Student: How does a binder cover a helical surface where small and greasy side chains lie among charged ones, which are costly to bury without partners? That is the problem on this CesD/SycD/LcrH family type III secretion system chaperone from Salmonella enterica.

The target is: MINDDNAGLSGVDVDELIKAIHGGATLKTLNGISDEVMDELHNMAYAFYQNEKLDEAIALYRFLYIYDFYNAEYAMGIGAILQLKKQYDKAIDFYALAYALSRHDYRPMFYAGECNLMLGKLIQAKECFKIVKEESDEKSLTDKAEIYLNVINERCGDFKSDEEMKNVHGNE

The starting nanobody is: QVQLVESGGGLVQAGGSLRLSCAASGSISSMAVMGWYRQAPGKQRELVAAITSHGITKYADSVKGRFTLSRDNAKNTVYLQMNSLKPEDTAVYYCNVQFSSSYWGQGTQVTVSS

The two are predicted to dock like this:
Amino acid sequence: MINDDNAGLSGVDVDELIKAIHGGATLKTLNGISDEVMDELHNMAYAFYQNEKLDEAIALYRFLYIYDFYNAEYAMGIGAILQLKKQYDKAIDFYALAYALSRHDYRPMFYAGECNLMLGKLIQAKECFKIVKEESDEKSLTDKAEIYLNVINERCGDFKSDEEMKNVHGNE
Amino acid sequence: QVQLVESGGGLVQAGGSLRLSCAASGSISSMAVMGWYRQAPGKQRELVAAITSHGITKYADSVKGRFTLSRDNAKNTVYLQMNSLKPEDTAVYYCNVQFSSSYWGQGTQVTVSS
């Protein structure tokens, strides 16, 4: 009889790995993680995020972020969780990093715009949404960015340029 | 317009150290990620290290523990301290500032002799 441990080894390993990470296991004790296990960890991190278990989610996303240098989705996940925690300055840093690591993904720029707006940094928010509107091929995202730009422009009134806006609000 | 002034490259023996610096002129967004890329002969340009305005860093696996990137926001300057250099680190190193556009330095040669 084939042992169920062999048939579900990756699943059992993932559950024990999640428990270890939540218990404070470091990268030194968790070497040799396969791509399949990384994908399962990511699925679980996203599930924690969707269920608003933010401390559990961010612990997994931070582990993933450290382990896989080039995956912009992990930096994006950290940013999203920090945004929900209303830590907008920190969220913007991770969104900036996600944007720098990705190609043709304007989602982090859009979310950074939302965070800047929540911080009252209207010049910076406008910069973010303009980039999304002008550069992204994703119509749903550019439509949302345009809505934000229209709202910002209505509230700022008669400013004729970004330079006039900077003079009123100053540089960041 | 952002202009980048690089310094600190050169020839060094294996195991040695170099410190690269890059000063950006002009106004830089708080969203700008600053860092260093490198390109060895016959290879593609690769990210070495990047740093956000609040000090969040990302390092290539090949340089972790040996290279340290720091940022002085008041001077819009980044510093790459490169320790325990290996011949495999030989490349042209490019300063990069990325936000709405990507700005590049002209590059500085780092040569690590065995």
């Amino acid at each position: 009889m084939i042992n169920d441990d062999n048939a579900g080894l990756s699943g059992v390993d993932v559950d024990e790995l999640i428990k270890a990470i939540h218990g404070g296991a470091t990268l030194k004790t968790l070497n040799g993680i396969s791509d399949e296990v990384m994908d399962e960890l990511h699925n679980m991190a996203y599930a924690f995020y969707q269920n608003e278990k933010l401390d559990e989610a961010i612990a997994l996303y931070r582990f993933l972020y450290i382990y896989d240098f080039y995956n912009a989705e992990y930096a994006m996940g950290i940013g999203a969780i920090l945004q929900l925690k209303k830590q907008y300055d920190k969220a913007i840093d991770f969104y900036a990093l996600a944007y720098a690591l990705s190609r043709h993904d304007y989602r982090p720029m859009f979310y950074a715009g939302e965070c800047n707006l929540m911080l009252g940094k209207l010049i910076q928010a406008k910069e973010c949404f303009k980039i999304v509107k002008e550069e992204s091929d994703e119509k749903s995202l550019t439509d949302k960015a345009e809505i934000y730009l229209n709202v910002i422009n209505e509230r700022c009134g008669d400013f004729k340029s970004d330079e006039e806006m900077k003079n009123v609000h100053g540089n960041e | 317009q952002v202009q980048l002034v690089e310094s600190g490259g050169g020839l060094v023996q294996a195991g040695g150290s170099l410190r690269l610096s890059c000063a950006a002129s002009g106004s830089i967004s708080s969203m700008a990620v600053m860092g260093w890329y490198r390109q060895a002969p016959g290879k593609q340009r690769e990210l070495v290290a990047a740093i956000t305005s609040h000090g969040i860093t990302k390092y290539a696996d090949s340089v972790k523990g040996r290279f340290t990137l720091s940022r002085d926001n008041a001077k819009n300057t980044v510093y790459l301290q490169m320790n325990s250099l290996k011949p495999e680190d030989t490349a042209v190193y490019y300063c990069n500032v990325q936000f709405s556009s990507s700005y590049w330095g002209q590059g500085t040669q780092v040569t690590v002799s065995s």

Tutor: None of these binders has been made or assayed; structures and outcomes alike are computed. Numbering is sequential along each chain, with no antibody scheme. Each mutant is compared with the template, the best design so far.

Student: In the binder's CDR1, V33 rests against target A96 and A100. Is V33E a help, a hindrance, or neither?

Tutor: A predicted hindrance. The mutant has no reliable modelled placement, so I can only infer that a carboxylate sits poorly against alanines, which cannot replace the water it sheds.

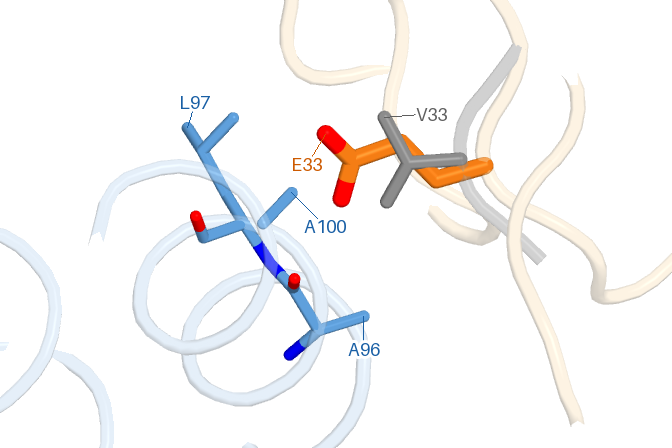
V33E is laid onto the template's pose near target A96, L97 and A100, with the old side chain gray, the new one orange and target residues blue. Throughout, dashed lines are the polar contacts of just the one model drawn; the text goes by what most predictions agree on, which may be fewer bonds.

Student: Binder M31, also in CDR1, touches target I92, A96, M109 and A112. With M31I, would the binder hold on more firmly?

Tutor: No, it is predicted to hold about as firmly, so methionine stays. Isoleucine keeps target I92 and M109 but leaves the alanines, while binder S29 gains a hydrogen bond to target E127. Loss and gain may cancel.

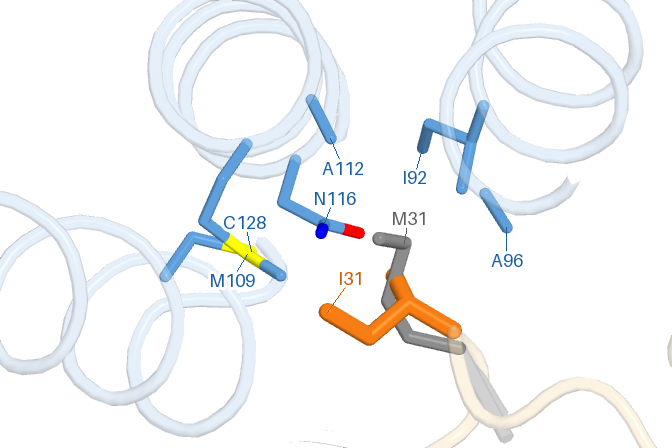
M31I is shown with target I92, A96, M109 and A112.

Student: Binder A50 in CDR2 only grazes target L97. Would A50Y bind less well than the template?

Tutor: Yes, less well in the prediction, and no trustworthy arrangement emerges. The space beside alanine is probably too small for a ring.

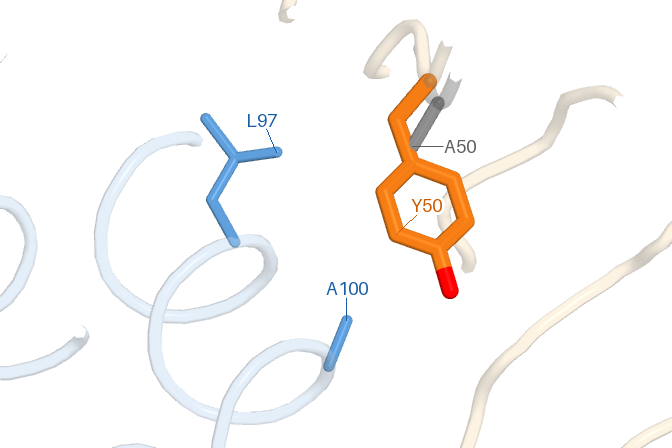
A50Y is shown with target L97 and A100.

Student: Binder S30 in CDR1 just brushes target Q124. Choose one label for S30N: beneficial, detrimental, or neutral.

Tutor: Beneficial, as modelled, and S30N enters the template. Asparagine lies against Q124 and hydrogen-bonds to target N116, probably because its amide reaches farther than serine's hydroxyl. Binder M31 and T52 also gain contact with target Y95 and L97, respectively, although binder T57 and K58 lose their hydrogen bonds to target Y65.

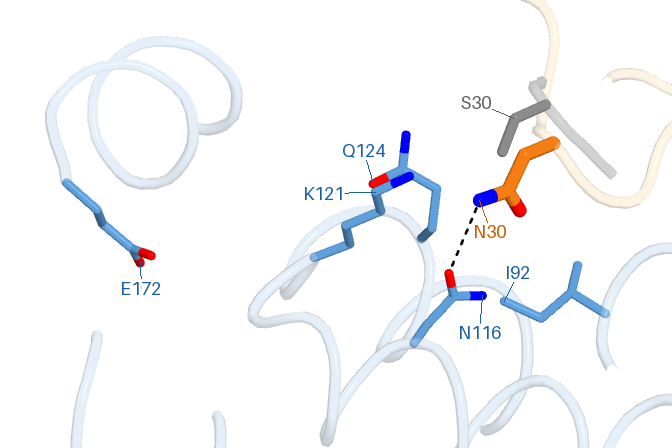
S30N appears beside target N116, K121 and Q124.

Student: Next door, binder S29 scarcely meets target E127. Is S29D expected to keep, gain or lose binding?

Tutor: Likely to lose binding. Aspartate puts a negative charge close to E127, and the acids presumably repel.

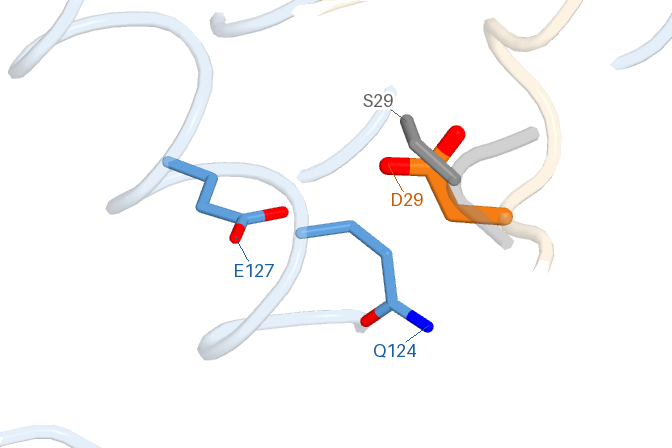
S29D appears beside target Q124 and E127.

Student: Binder T52 in CDR2 hydrogen-bonds to target D93 and sits against it and L97. Is T52Y harmful or helpful to the complex?

Tutor: Very harmful, by prediction. The mutant cannot be placed with confidence. Tyrosine retains a hydroxyl, but on a long, rigid ring that probably cannot fit where threonine does.

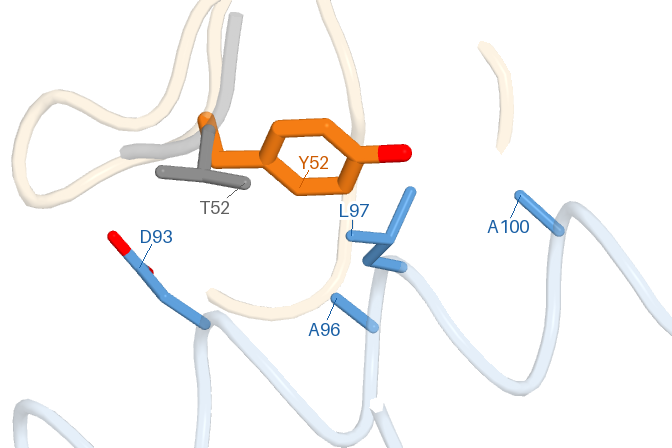
T52Y is drawn with target D93, A96 and L97.

Student: In CDR3, binder S100 touches target I131. What is your verdict on S100R: help, hindrance, or neither?

Tutor: A predicted help, so the template becomes S30N/S100R. Arginine still touches I131 and adds a salt bridge to target E135. Its hydrocarbon stem and positive tip seem to suit this pairing of a greasy residue with an acid.

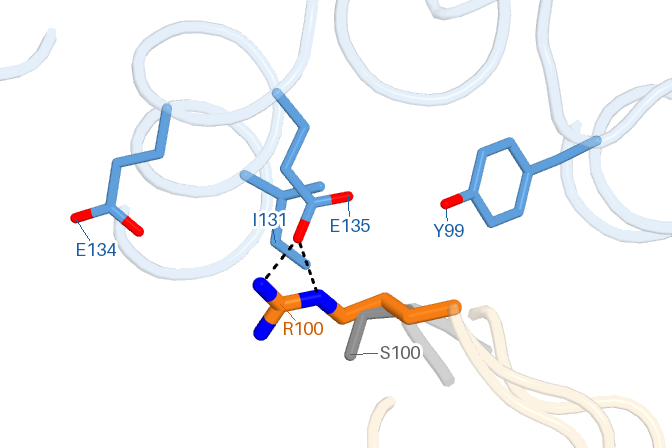
S100R is drawn with target I131, E134 and E135.

Student: Binder V33 now rests on target A96. Would V33Y give a firmer hold?

Tutor: No, the computed hold is far weaker, with no dependable bound structure. Taken with glutamate, this suggests the position needs a side chain that is compact as well as nonpolar.

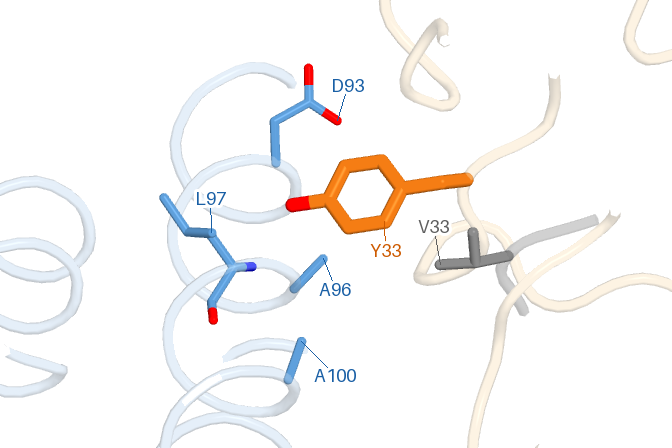
V33Y is shown near target A96, L97 and A100.

Student: Binder I56 in CDR2 leans on target D93 and F94. Would I56T bind less well than the template?

Tutor: No, it is predicted to bind far better, and the template becomes S30N/I56T/S100R. Threonine keeps that packing and hydrogen-bonds to target K90 and D93, also engaging D93 through the backbone. Binder H54 picks up target I92 and binder Q98 picks up target A100, while binder S53 loses a backbone hydrogen bond to D93. Threonine is branched like isoleucine, so it probably preserves the fit while giving charged neighbours a polar partner.

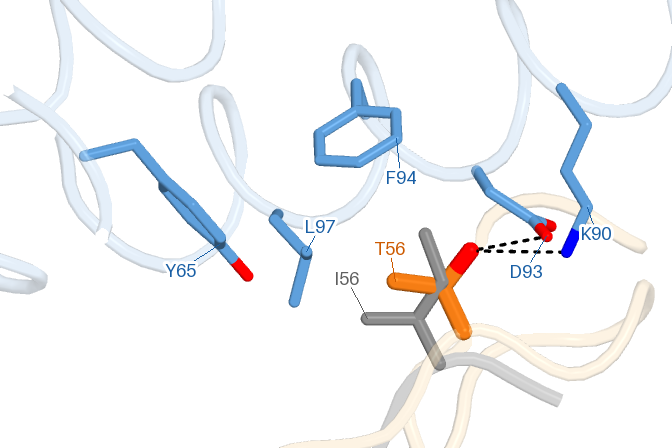
I56T is shown near target K90, D93 and F94.

Student: Binder F99 in CDR3 lies against target M109, E127 and I131. Is F99Y beneficial, detrimental, or neutral?

Tutor: Neutral in the prediction, so phenylalanine stays. Tyrosine keeps M109 and hydrogen-bonds to E127, but gives up packing against E127 and I131, apparently an even trade.

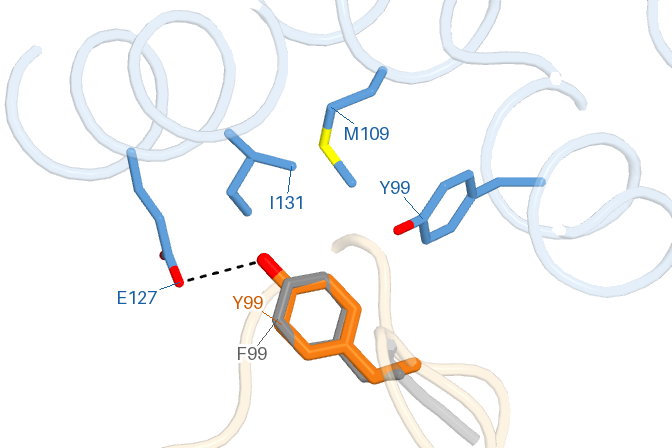
F99Y appears with target M109, E127 and I131.

Student: Binder Q98, also in CDR3, contacts target A100. Should Q98S keep, gain or lose binding?

Tutor: It is expected to lose binding. Serine hardly reaches A100, and binder N30 loses a hydrogen bond that it makes to target Q124 in the template. Glutamine's length may help keep the binder seated.

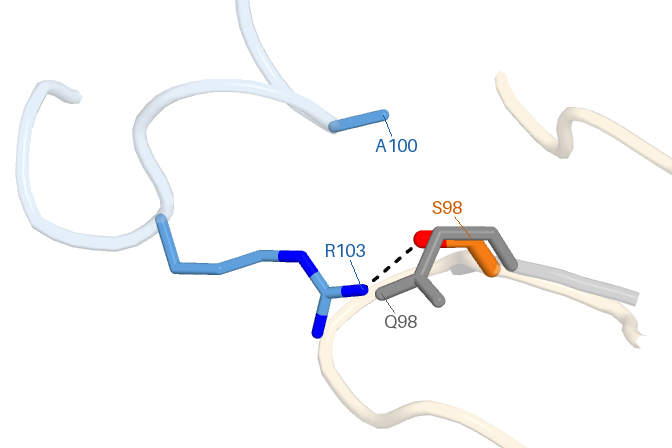
Q98S appears with target A100 and R103.

Student: Binder R100 touches target I131 and pairs with E135. Is R100M harmful or helpful?

Tutor: Harmful, as computed. Methionine lies against both residues but cannot form the salt bridge, which suggests that length alone is insufficient. The hydrogen bonds from binder N30 to target Q124 and binder T56 to target K90 also disappear.

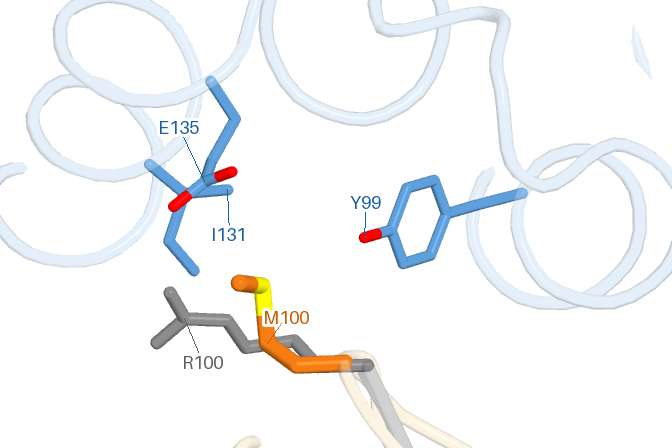
R100M is drawn beside target Y99, I131 and E135.

Student: And R100Y, replacing the same arginine at target I131 and E135: help, hindrance, or neither?

Tutor: A large predicted hindrance. Tyrosine keeps I131 without the salt bridge, and binder H54 loses contact with target I92. Serine, methionine and tyrosine all trail arginine, which points to charge, though the contacts do not fully explain the size of this loss.

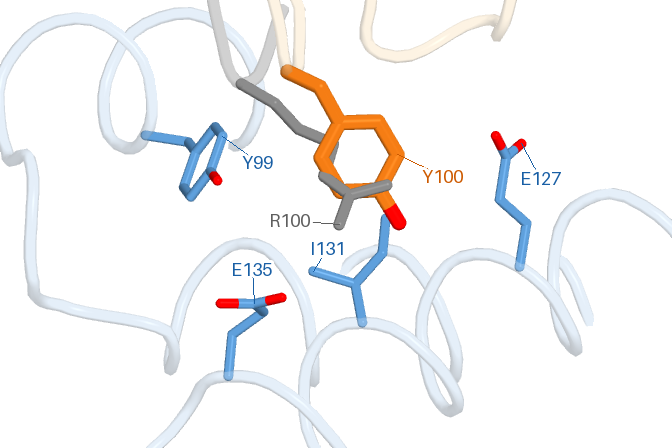
R100Y is drawn beside target E127, I131 and E135.

Student: Binder M31 now nestles among target Y95, A96, Y99, M109 and A112. On this template, would M31I hold more firmly?

Tutor: No, far less firmly, by prediction. Isoleucine loses both tyrosines, and binder N30 loses its hydrogen bond to target Q124. Gains elsewhere do not compensate: binder V33 meets target A100, binder K58 meets target Y65, and binder R100 forms a salt bridge with target E134. The same change is neutral in the starting design, where methionine lacks those tyrosine contacts. Its long, flexible chain may matter more once it settles against them.

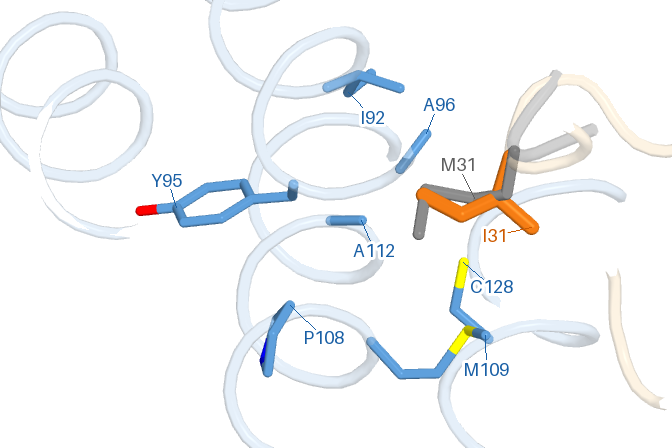
M31I is shown among target Y95, A96, M109 and A112.

Student: Binder N30 hydrogen-bonds to target N116 and Q124 and rests against the latter. Would N30K bind less well?

Tutor: Yes, far less well in the prediction, with no credible placement to inspect. Lysine cannot both donate and accept hydrogen bonds as an amide does, and nearby target K121 might repel it.

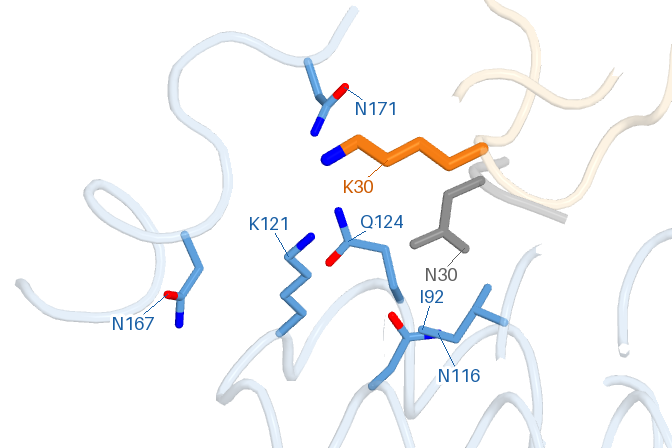
N30K is shown among target N116, K121 and Q124.

Student: Which design comes out best overall?

Tutor: S30N/I56T/S100R, which is predicted to bind far better than the start and has a confidently modelled interface.

Its sequence is: QVQLVESGGGLVQAGGSLRLSCAASGSISNMAVMGWYRQAPGKQRELVAAITSHGTTKYADSVKGRFTLSRDNAKNTVYLQMNSLKPEDTAVYYCNVQFRSSYWGQGTQVTVSS

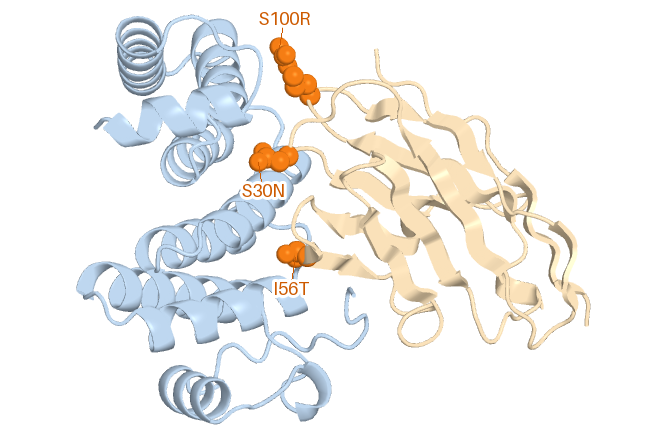
The whole complex shows the target in pale blue and the binder in pale orange, with the S30N/I56T/S100R side chains as orange spheres.

Student: What does this target want from a binder?

Tutor: The predictions favor a closely fitted nonpolar centre with matched polar partners around it. In the centre, they favor flexible methionine at binder position 31, against target Y95, Y99 and M109, and compact valine at binder 33, against target A96 and L97. Binder Q98 supplies the reach to target A100, and either phenylalanine or tyrosine serves at binder 99.

Around that centre, they favor an amide at binder 30 for target N116 and Q124, and a long, positive side chain at binder 100 for target I131 and E135. Binder T52, H54 and T56 gather hydrogen bonds around target D93, with the small hydroxyl-bearing T56 also engaging target K90 and giving the largest predicted gain.

They disfavor bulky rings at binder 33, 50 and 52, acids at 29 and 33, lysine at 30, a short side chain at 98, and uncharged residues at 100. They also disfavor isoleucine at 31 in the improved binder, so a change tolerated on one template needs judging again on another.